The starting design was a 70-residue minibinder, modelled with two of its helices lying against a largely helical surface of the target, a bacterial leucine rich repeat variant protein.

Target sequence: MITSAEEFVRLRTSKNPEEYFRAAWDDAPLDVWHEVIQNYPDMSFWVAQNKSVPVEILCILASHPEEEVRSMVASKNKLPEELQLKLASDPEFFVRQRIAYNKKATFKALQIISQDKDDELRAHVLKRISEGRYF

Starting binder sequence: MSEEEKRKKERFELKDELIEQVLEAGDLAFPILKLIAAGKYDVEKYKEILAKNPNPHSEKIIELVEKLAQ

Predicted starting complex, target first:
């Protein structure tokens, strides 16, 4: 378990594979994740990437100004439907694309993208819906 | 279905599979997704990007890009 924001940053920026593996997989207390976001904002993408990060932190990062951070949030299998719906309406194409291809995307989230301005996203989602591939 | 419609469907399915493979490949997907969105299928460029982050999807990604480059 990661026990401080400084430990997360050290592990994530290490050249040792065992250490940056821990940064990708280890959990941390909720207040540690908040401290990383507040004090090390350039690490927000890596907070979103972490496989153990709690949904509460994903909810915060779903409103992050950088599309790459929101796209990483959109990739999560544990993403609650409320956040899926939010990100399915995201202004950035690549965030909406990530929801359209998310293995756990719900029917309602895909319905939003079925009306997307992008022809290929609509086509993907309509095919996925017709094949019953949704939650 | 016309020959043109069959070819368009086949290319859409290749592109769709390519996007799925790239998203499965993980953290460095974004540069490749930008190339795909631009309709650019220069195989050597994809190889260059994938070499910097080796992953189990690299061979399939290159195969699909090669088909789309034709």
């Amino acid at each position: 378990m990661i026990t401080s924001a400084e430990e997360f940053v050290r592990l994530r920026t290490s050249k040792n594979p065992e250490e940056y593996f821990r940064a990708a997989w280890d959990d941390a207390p909720l207040d540690v994740w908040h401290e990383v976001i507040q004090n090390y904002p350039d690490m927000s993408f890596w907070v979103a990437q972490n496989k153990s990060v709690p949904v509460e932190i994903l909810c915060i990062l779903a409103s992050h100004p950088e599309e790459e951070v929101r796209s990483m949030v959109a990739s999560k299998n544990k993403l609650p439907e409320e956040l899926q719906l939010k990100l399915a309406s995201d202004p950035e194409f690549f965030v909406r694309q990530r929801i359209a291809y998310n293995k756990k995307a719900t029917f309602k989230a895909l319905q939003i993208i079925s009306q997307d301005k992008d022809d290929e996203l609509r086509a993907h989602v309509l095919k996925r819906i017709s094949e019953g591939r949704y939650f | 279905m016309s020959e043109e419609e069959k070819r368009k469907k086949e290319r859409f399915e290749l592109k769709d599979e390519l996007i799925e493979q790239v998203l499965e490949a993980g953290d460095l997907a974004f540069p490749i997704l930008k190339l795909i969105a631009a309709g650019k299928y220069d195989v050597e460029k994809y190889k260059e990007i994938l070499a910097k982050n080796p992953n189990p999807h690299s061979e399939k990604i290159i195969e699909l890009v090669e088909k789309l480059a034709q």

All structures and outcomes described here are model-based predictions, and none was tested experimentally.

On helix 1 of the binder, F12 rested against target E120 and A123, and K15 formed a salt bridge with E120. Binder D16 hydrogen-bonded to target Y101 and H124. Binder I19, E20 and L23 gathered around the same tyrosine, with L23 also reaching target R98. On helix 2, binder F30, L33, K34 and A37 surrounded target F94, and F30 extended to target E67 and E68. Each design was made from the running best, initially this starting design, and compared with it.

The first design combined E24D in helix 1 with K34N in helix 2 and was predicted to bind more loosely than the running best. Binder E24 had only grazed target K103, whereas D24 formed a salt bridge with it, as did binder E20. Binder I19 and F30 also gained contacts with target Q97 and S71, respectively. The shorter N34, however, kept little of the contact that K34 had made with target F94. That loss may have outweighed the gains, although the two changes were not separated. Neither was kept.

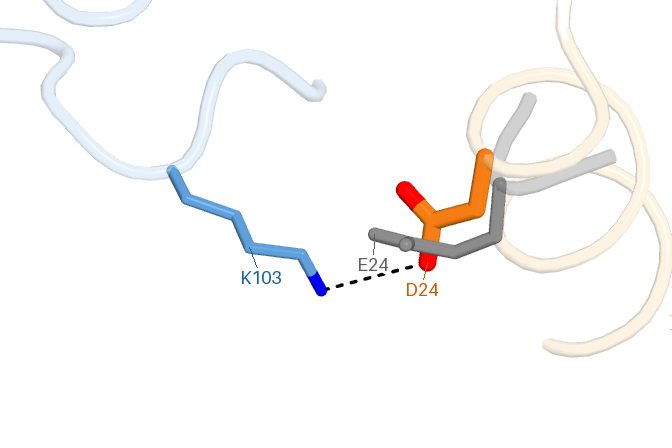
The E24D change beside target K103, with the old side chain in gray, the new one in orange and the target residue in blue. In every panel, a dashed line is a polar contact in that particular model; the discussion ignores those that don't recur across predictions.

Predicted binding by the A37K variant surpassed that of the running best. Binder A37, on helix 2, had touched only target F94. The lysine lay against both F93 and F94 and formed a salt bridge with target D118. Its hydrocarbon stem and charged tip probably suited a site where aromatic rings sit beside an acidic loop residue. A37K was carried forward.

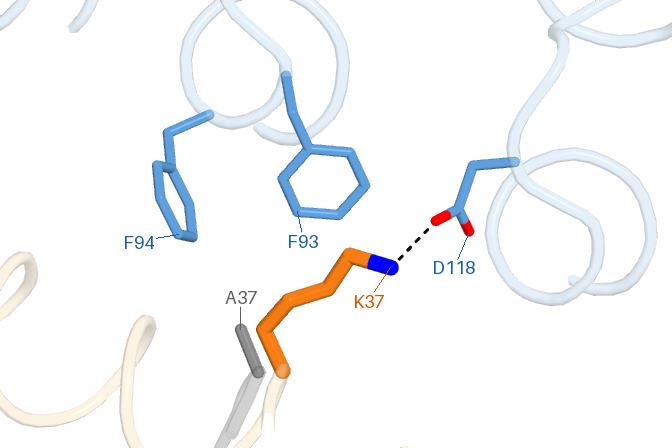
The A37K change with target F93, F94 and D118.

The D16Y variant, modelled in complex with the target, appeared to be a much weaker binder and was discarded. Binder D16, on helix 1, had rested against target Y101 and hydrogen-bonded to both Y101 and H124. With tyrosine there, the binder could not be placed reliably. A bulky ring was probably a poor substitute for a compact carboxylate at this polar site.

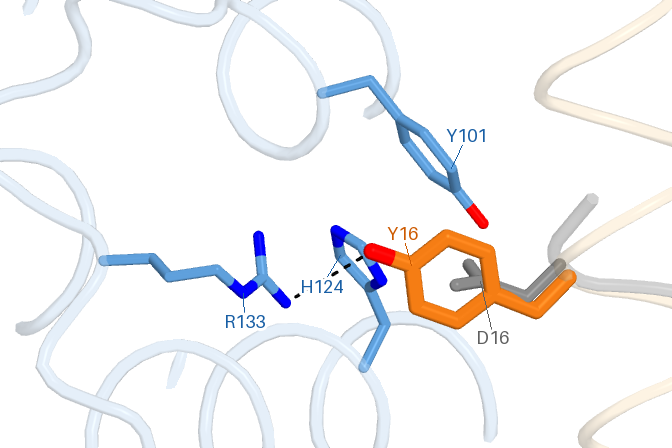
The D16Y change with target Y101, H124 and R133.

A design carrying V22I in helix 1 and L33K in helix 2 was predicted to bind far more weakly than the running best. Binder V22 had made no consistent contact with the target, while L33 had lain against target F94. The variant gave no dependable complex. Replacing a hydrophobic neighbour of that ring with a charged one was a plausible cause, but an effect of the larger isoleucine on the binder's own packing could not be excluded. Both changes were dropped.

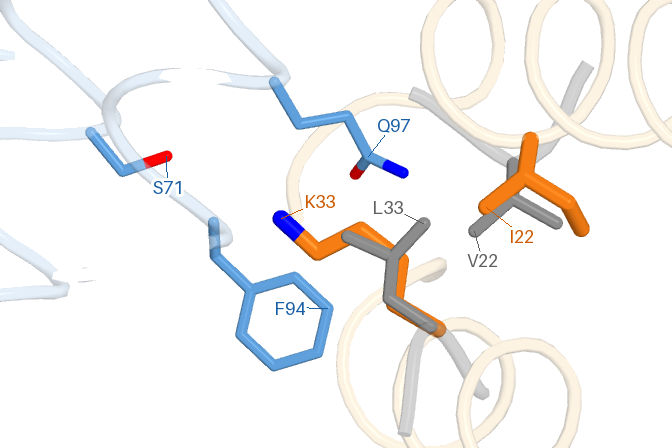
The L33K and V22I changes with target S71, F94 and Q97.

With F30R, in helix 2, the computed binding was much looser than that of the running best. Binder F30 had spanned target E67, E68 and F94. The variant sat differently on the target, with R30 lying against F45, forming a salt bridge with E66 and hydrogen-bonding to the backbone of D42. These polar contacts apparently did not compensate for the original aromatic packing, even on an acidic stretch of the target. F30 was retained.

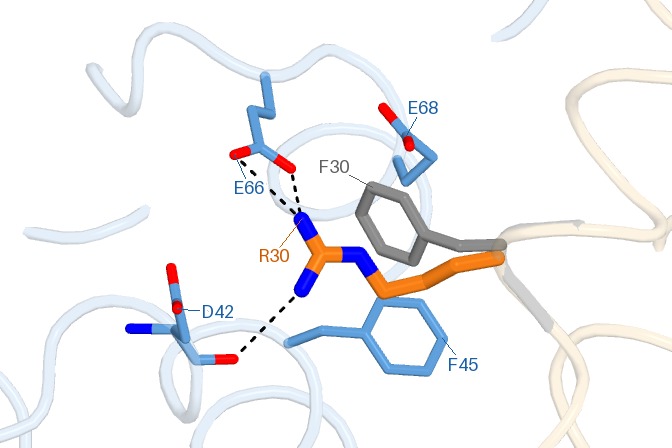
The F30R change with target D42, F45, E66 and E68, with the old binder superimposed on the new pose.

Predicted binding by the variant with L33A and K37Q, both in helix 2, trailed far behind that of the running best. Binder L33 had contacted target F94, and K37 had engaged F93, F94 and D118. No reliable arrangement emerged for the variant. Alanine offers much less hydrophobic surface than leucine, and glutamine cannot form a salt bridge, so either change could have contributed. Neither was carried forward.

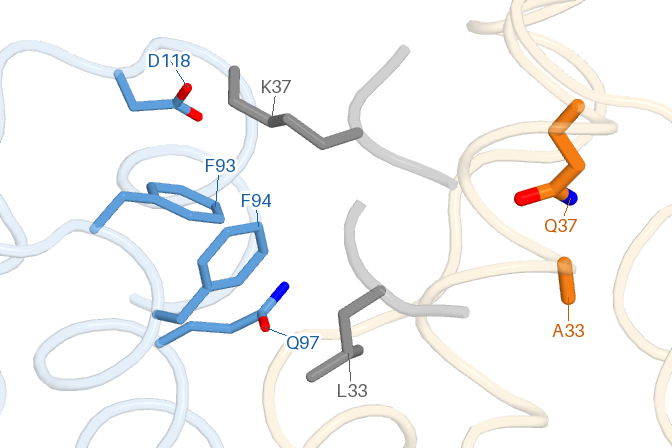
The K37Q and L33A changes, overlaid on the earlier design's pose, with target F93, F94, Q97 and D118.

In the modelled complex, the D16I variant was seemingly a far weaker binder, and it was set aside. Binder I16 lay against target Y101 and H124 but lacked the hydrogen bonds that aspartate had made to them. Together with D16Y, this suggested that the position depended on well-placed hydrogen-bond acceptors and that filling the space was insufficient.

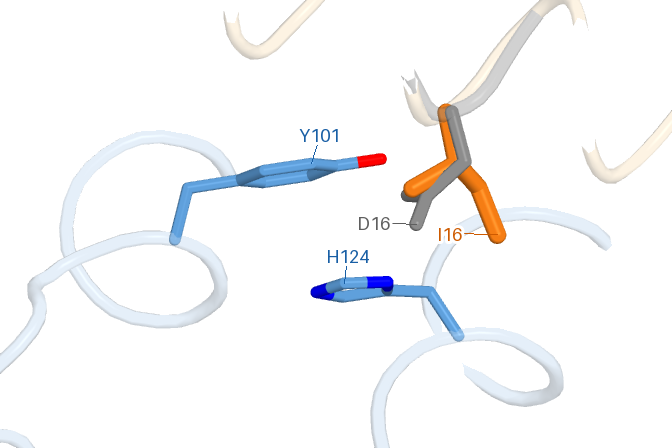
The D16I change with target Y101 and H124.

The next design paired E20K with L23A in helix 1 and was expected to bind much more weakly than the running best. Binder E20 and L23 had both rested against target Y101, and L23 had also met target R98 through packing and a backbone hydrogen bond. The variant's position on the target was uncertain. Alanine may have left a gap, and lysine may have been unfavorable near target R98 and K103, but their separate effects were unknown. The running best was unchanged.

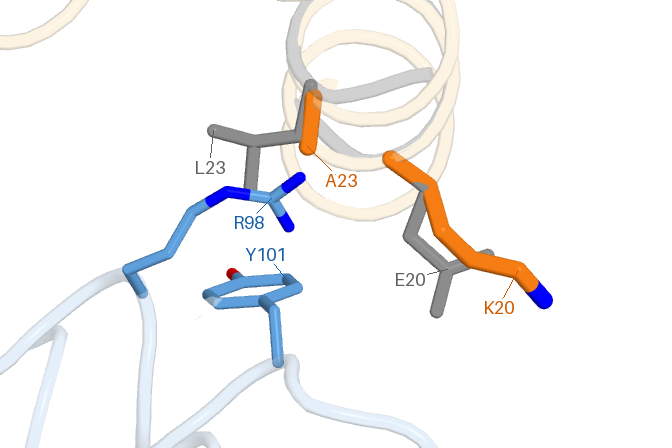
The L23A and E20K changes, overlaid on the earlier design's pose, with target R98 and Y101.

K15N in helix 1, together with L28R in helix 2, gave a binder predicted to be tighter than the running best. Binder K15 had formed a salt bridge with target E120, which N15 only brushed. Binder L28 had lacked a consistent target partner, and R28 brought a positive charge close to the similarly charged target R12. These contacts did not explain the improvement, and neither change could be credited alone. Both were carried forward.

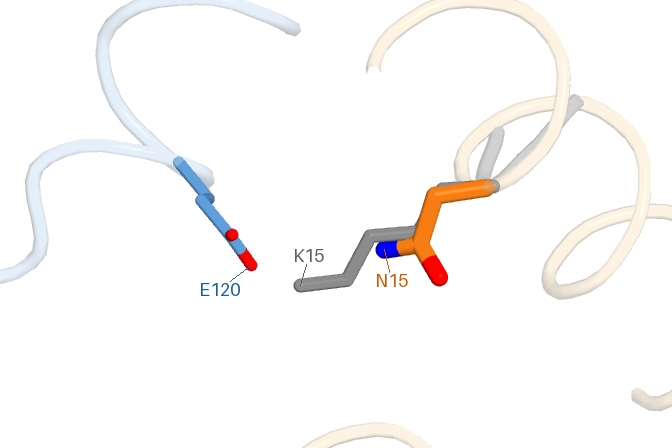
The K15N change with target E120.

Computed binding by the variant with G26E and A29L fell far below that of the running best, and the pair was dropped. Neither binder G26, in the loop between helices 1 and 2, nor A29, early in helix 2, had touched the target consistently, and the variant had no well-defined placement. The contacts therefore offered no explanation, though larger side chains might have disturbed the turn between the helices.

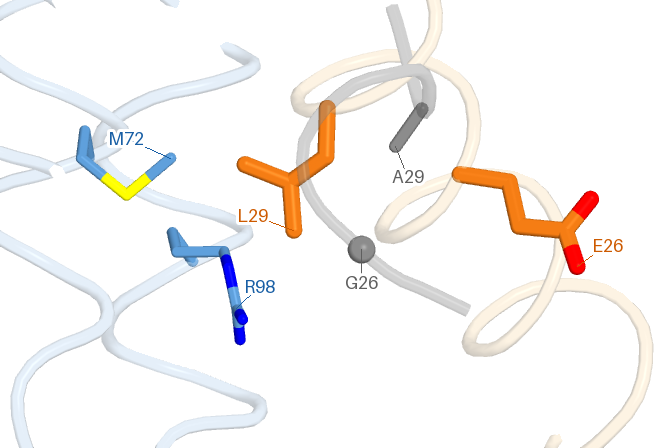
The A29L and G26E changes, overlaid on the earlier design's pose, with target M72 and R98.

Modelled with G26E alone, the design again appeared to be a much weaker binder and was not kept. It too lacked a dependable complex, so the loop change was sufficient for a large predicted loss. Glycine can adopt backbone angles that other residues tolerate poorly, and the binder's turn may have required them.

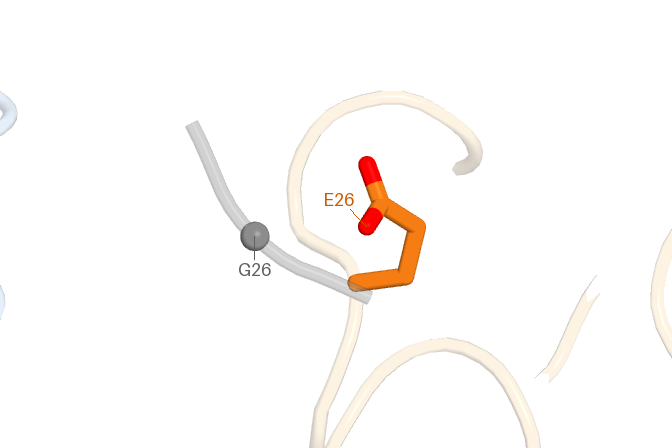
The G26E change, overlaid on the earlier design's pose.

A design with F30H and K34Q in helix 2 was predicted to bind far more weakly than the running best. Binder F30 had lain against target E67, E68, S71 and F94, and K34 had also flanked F94. The variant could not be positioned with confidence. A smaller, more polar ring and a shorter hydrocarbon stem may both have covered F94 less well, although the design did not distinguish their effects. Both changes were discarded.

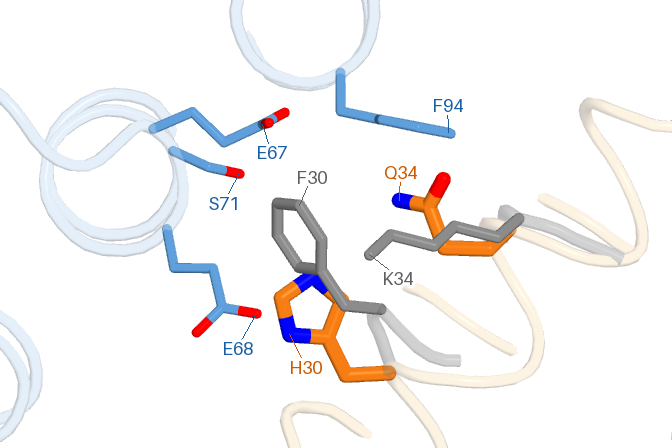
The F30H and K34Q changes, overlaid on the earlier design's pose, with target E67, E68, S71 and F94.

A29L on its own gave much looser predicted binding than the running best and was rejected. Binder A29 had no regular target contact to lose, yet the leucine variant found no reliable placement. Like G26E, this change was therefore damaging by itself, perhaps because leucine crowded the binder's helices near the turn.

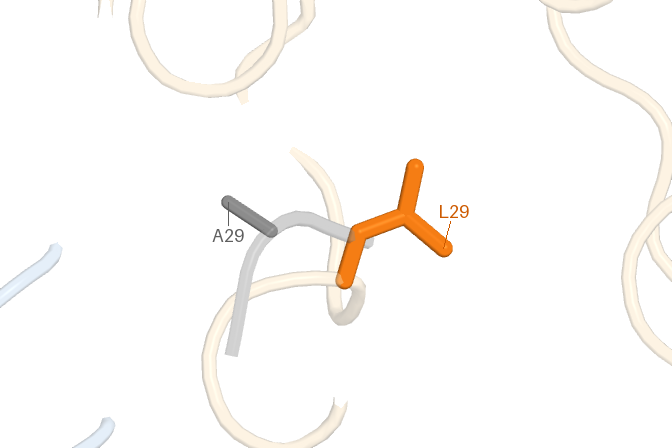
The A29L change in the binder.

Predicted binding by the variant with N15K in helix 1 and K37I in helix 2 trailed that of the running best by a wide margin. Binder N15 had made only glancing contact with target E120, whereas K37 had lain across F93 and F94 and paired with D118. The variant's contacts could not be assigned reliably. Because earlier designs had accommodated K15, the loss of the long, charged side chain at position 37 was the likelier cause, though it was not isolated. Neither change was kept.

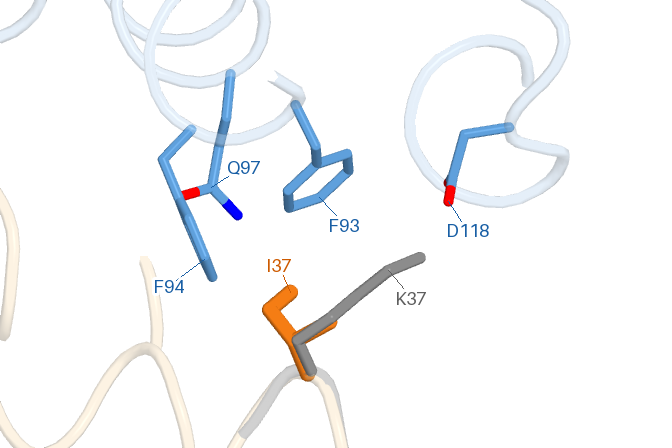
The K37I change, overlaid on the earlier design's pose, with target F93, F94, Q97 and D118.

The L23Y variant, modelled with the target, appeared to be a stronger binder than the running best. On helix 1, binder Y23 preserved the contacts that leucine had made with target R98 and Y101, and added both packing and a hydrogen bond with target Q97. Binder F30 lost its contact with target S71. A broad ring with a polar tip probably suited this mixed aromatic and polar surface. L23Y was carried forward.

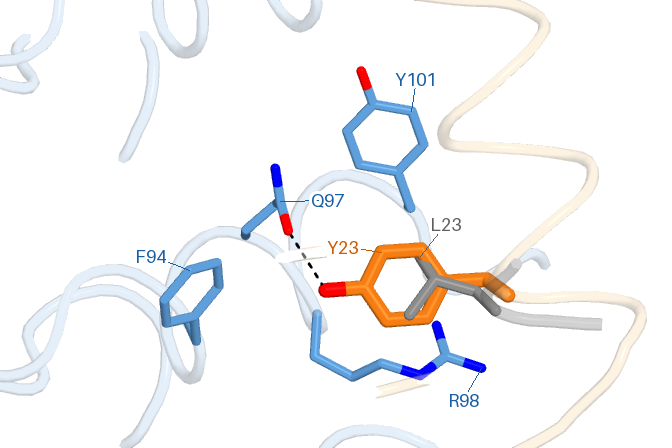
The L23Y change with target F94, Q97, R98 and Y101.

With Y23R at the same position, the design was predicted to bind much more weakly than the running best. Binder R23 hydrogen-bonded to target S71, Q97 and the backbone of F94, and still lay against R98. However, it lost the tyrosine's contact with target Y101 and placed a positive charge beside R98. Repulsion and lost packing probably outweighed the added hydrogen bonds. Y23 was retained.

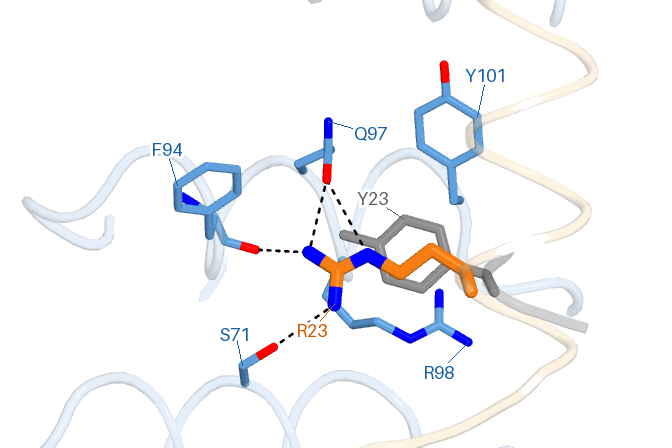
The Y23R change with target S71, F94, Q97, R98 and Y101.

The best design overall carried K15N, L23Y, L28R and A37K. Its predicted binding was far better than that of the starting design, and its interface was modelled with confidence.

Final binder sequence: MSEEEKRKKERFELNDELIEQVYEAGDRAFPILKLIKAGKYDVEKYKEILAKNPNPHSEKIIELVEKLAQ

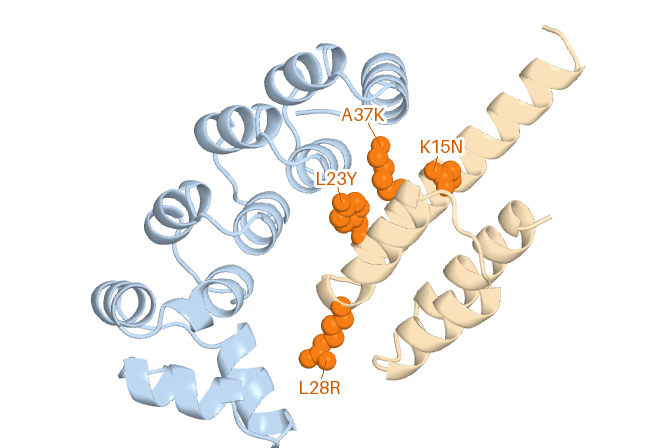
The whole final complex, with the target in pale blue, the binder in pale orange and the side chains that differ from the start as orange spheres.

Overall, the predictions favored a binder that enclosed target Y101 with one helix and target F94 with the other. Around Y101, they favored aspartate at binder position 16 for hydrogen bonds to Y101 and H124, packing from binder I19 and E20, and tyrosine at position 23 to span target Q97, R98 and Y101. Around F94, they favored phenylalanine at binder position 30 and a lysine at 37 that also reached target F93 and D118. The hydrophobic L33 and long-stemmed K34 of the binder completed this patch, although they were changed only alongside other residues. At the margins of the final model, binder F12 touched target A123, binder E24 paired with target K103, and binder D27 met target Q49 and M72.

The predictions disfavored bulky or nonpolar replacements for binder D16, arginine at 23 or 30, and paired changes that shortened or added charge to the side chains around target F94 and Y101. New polar contacts did not rescue designs that gave up packing against either ring. The predictions also favored keeping the small G26 and A29 at the binder's turn, even though neither contacted the target consistently.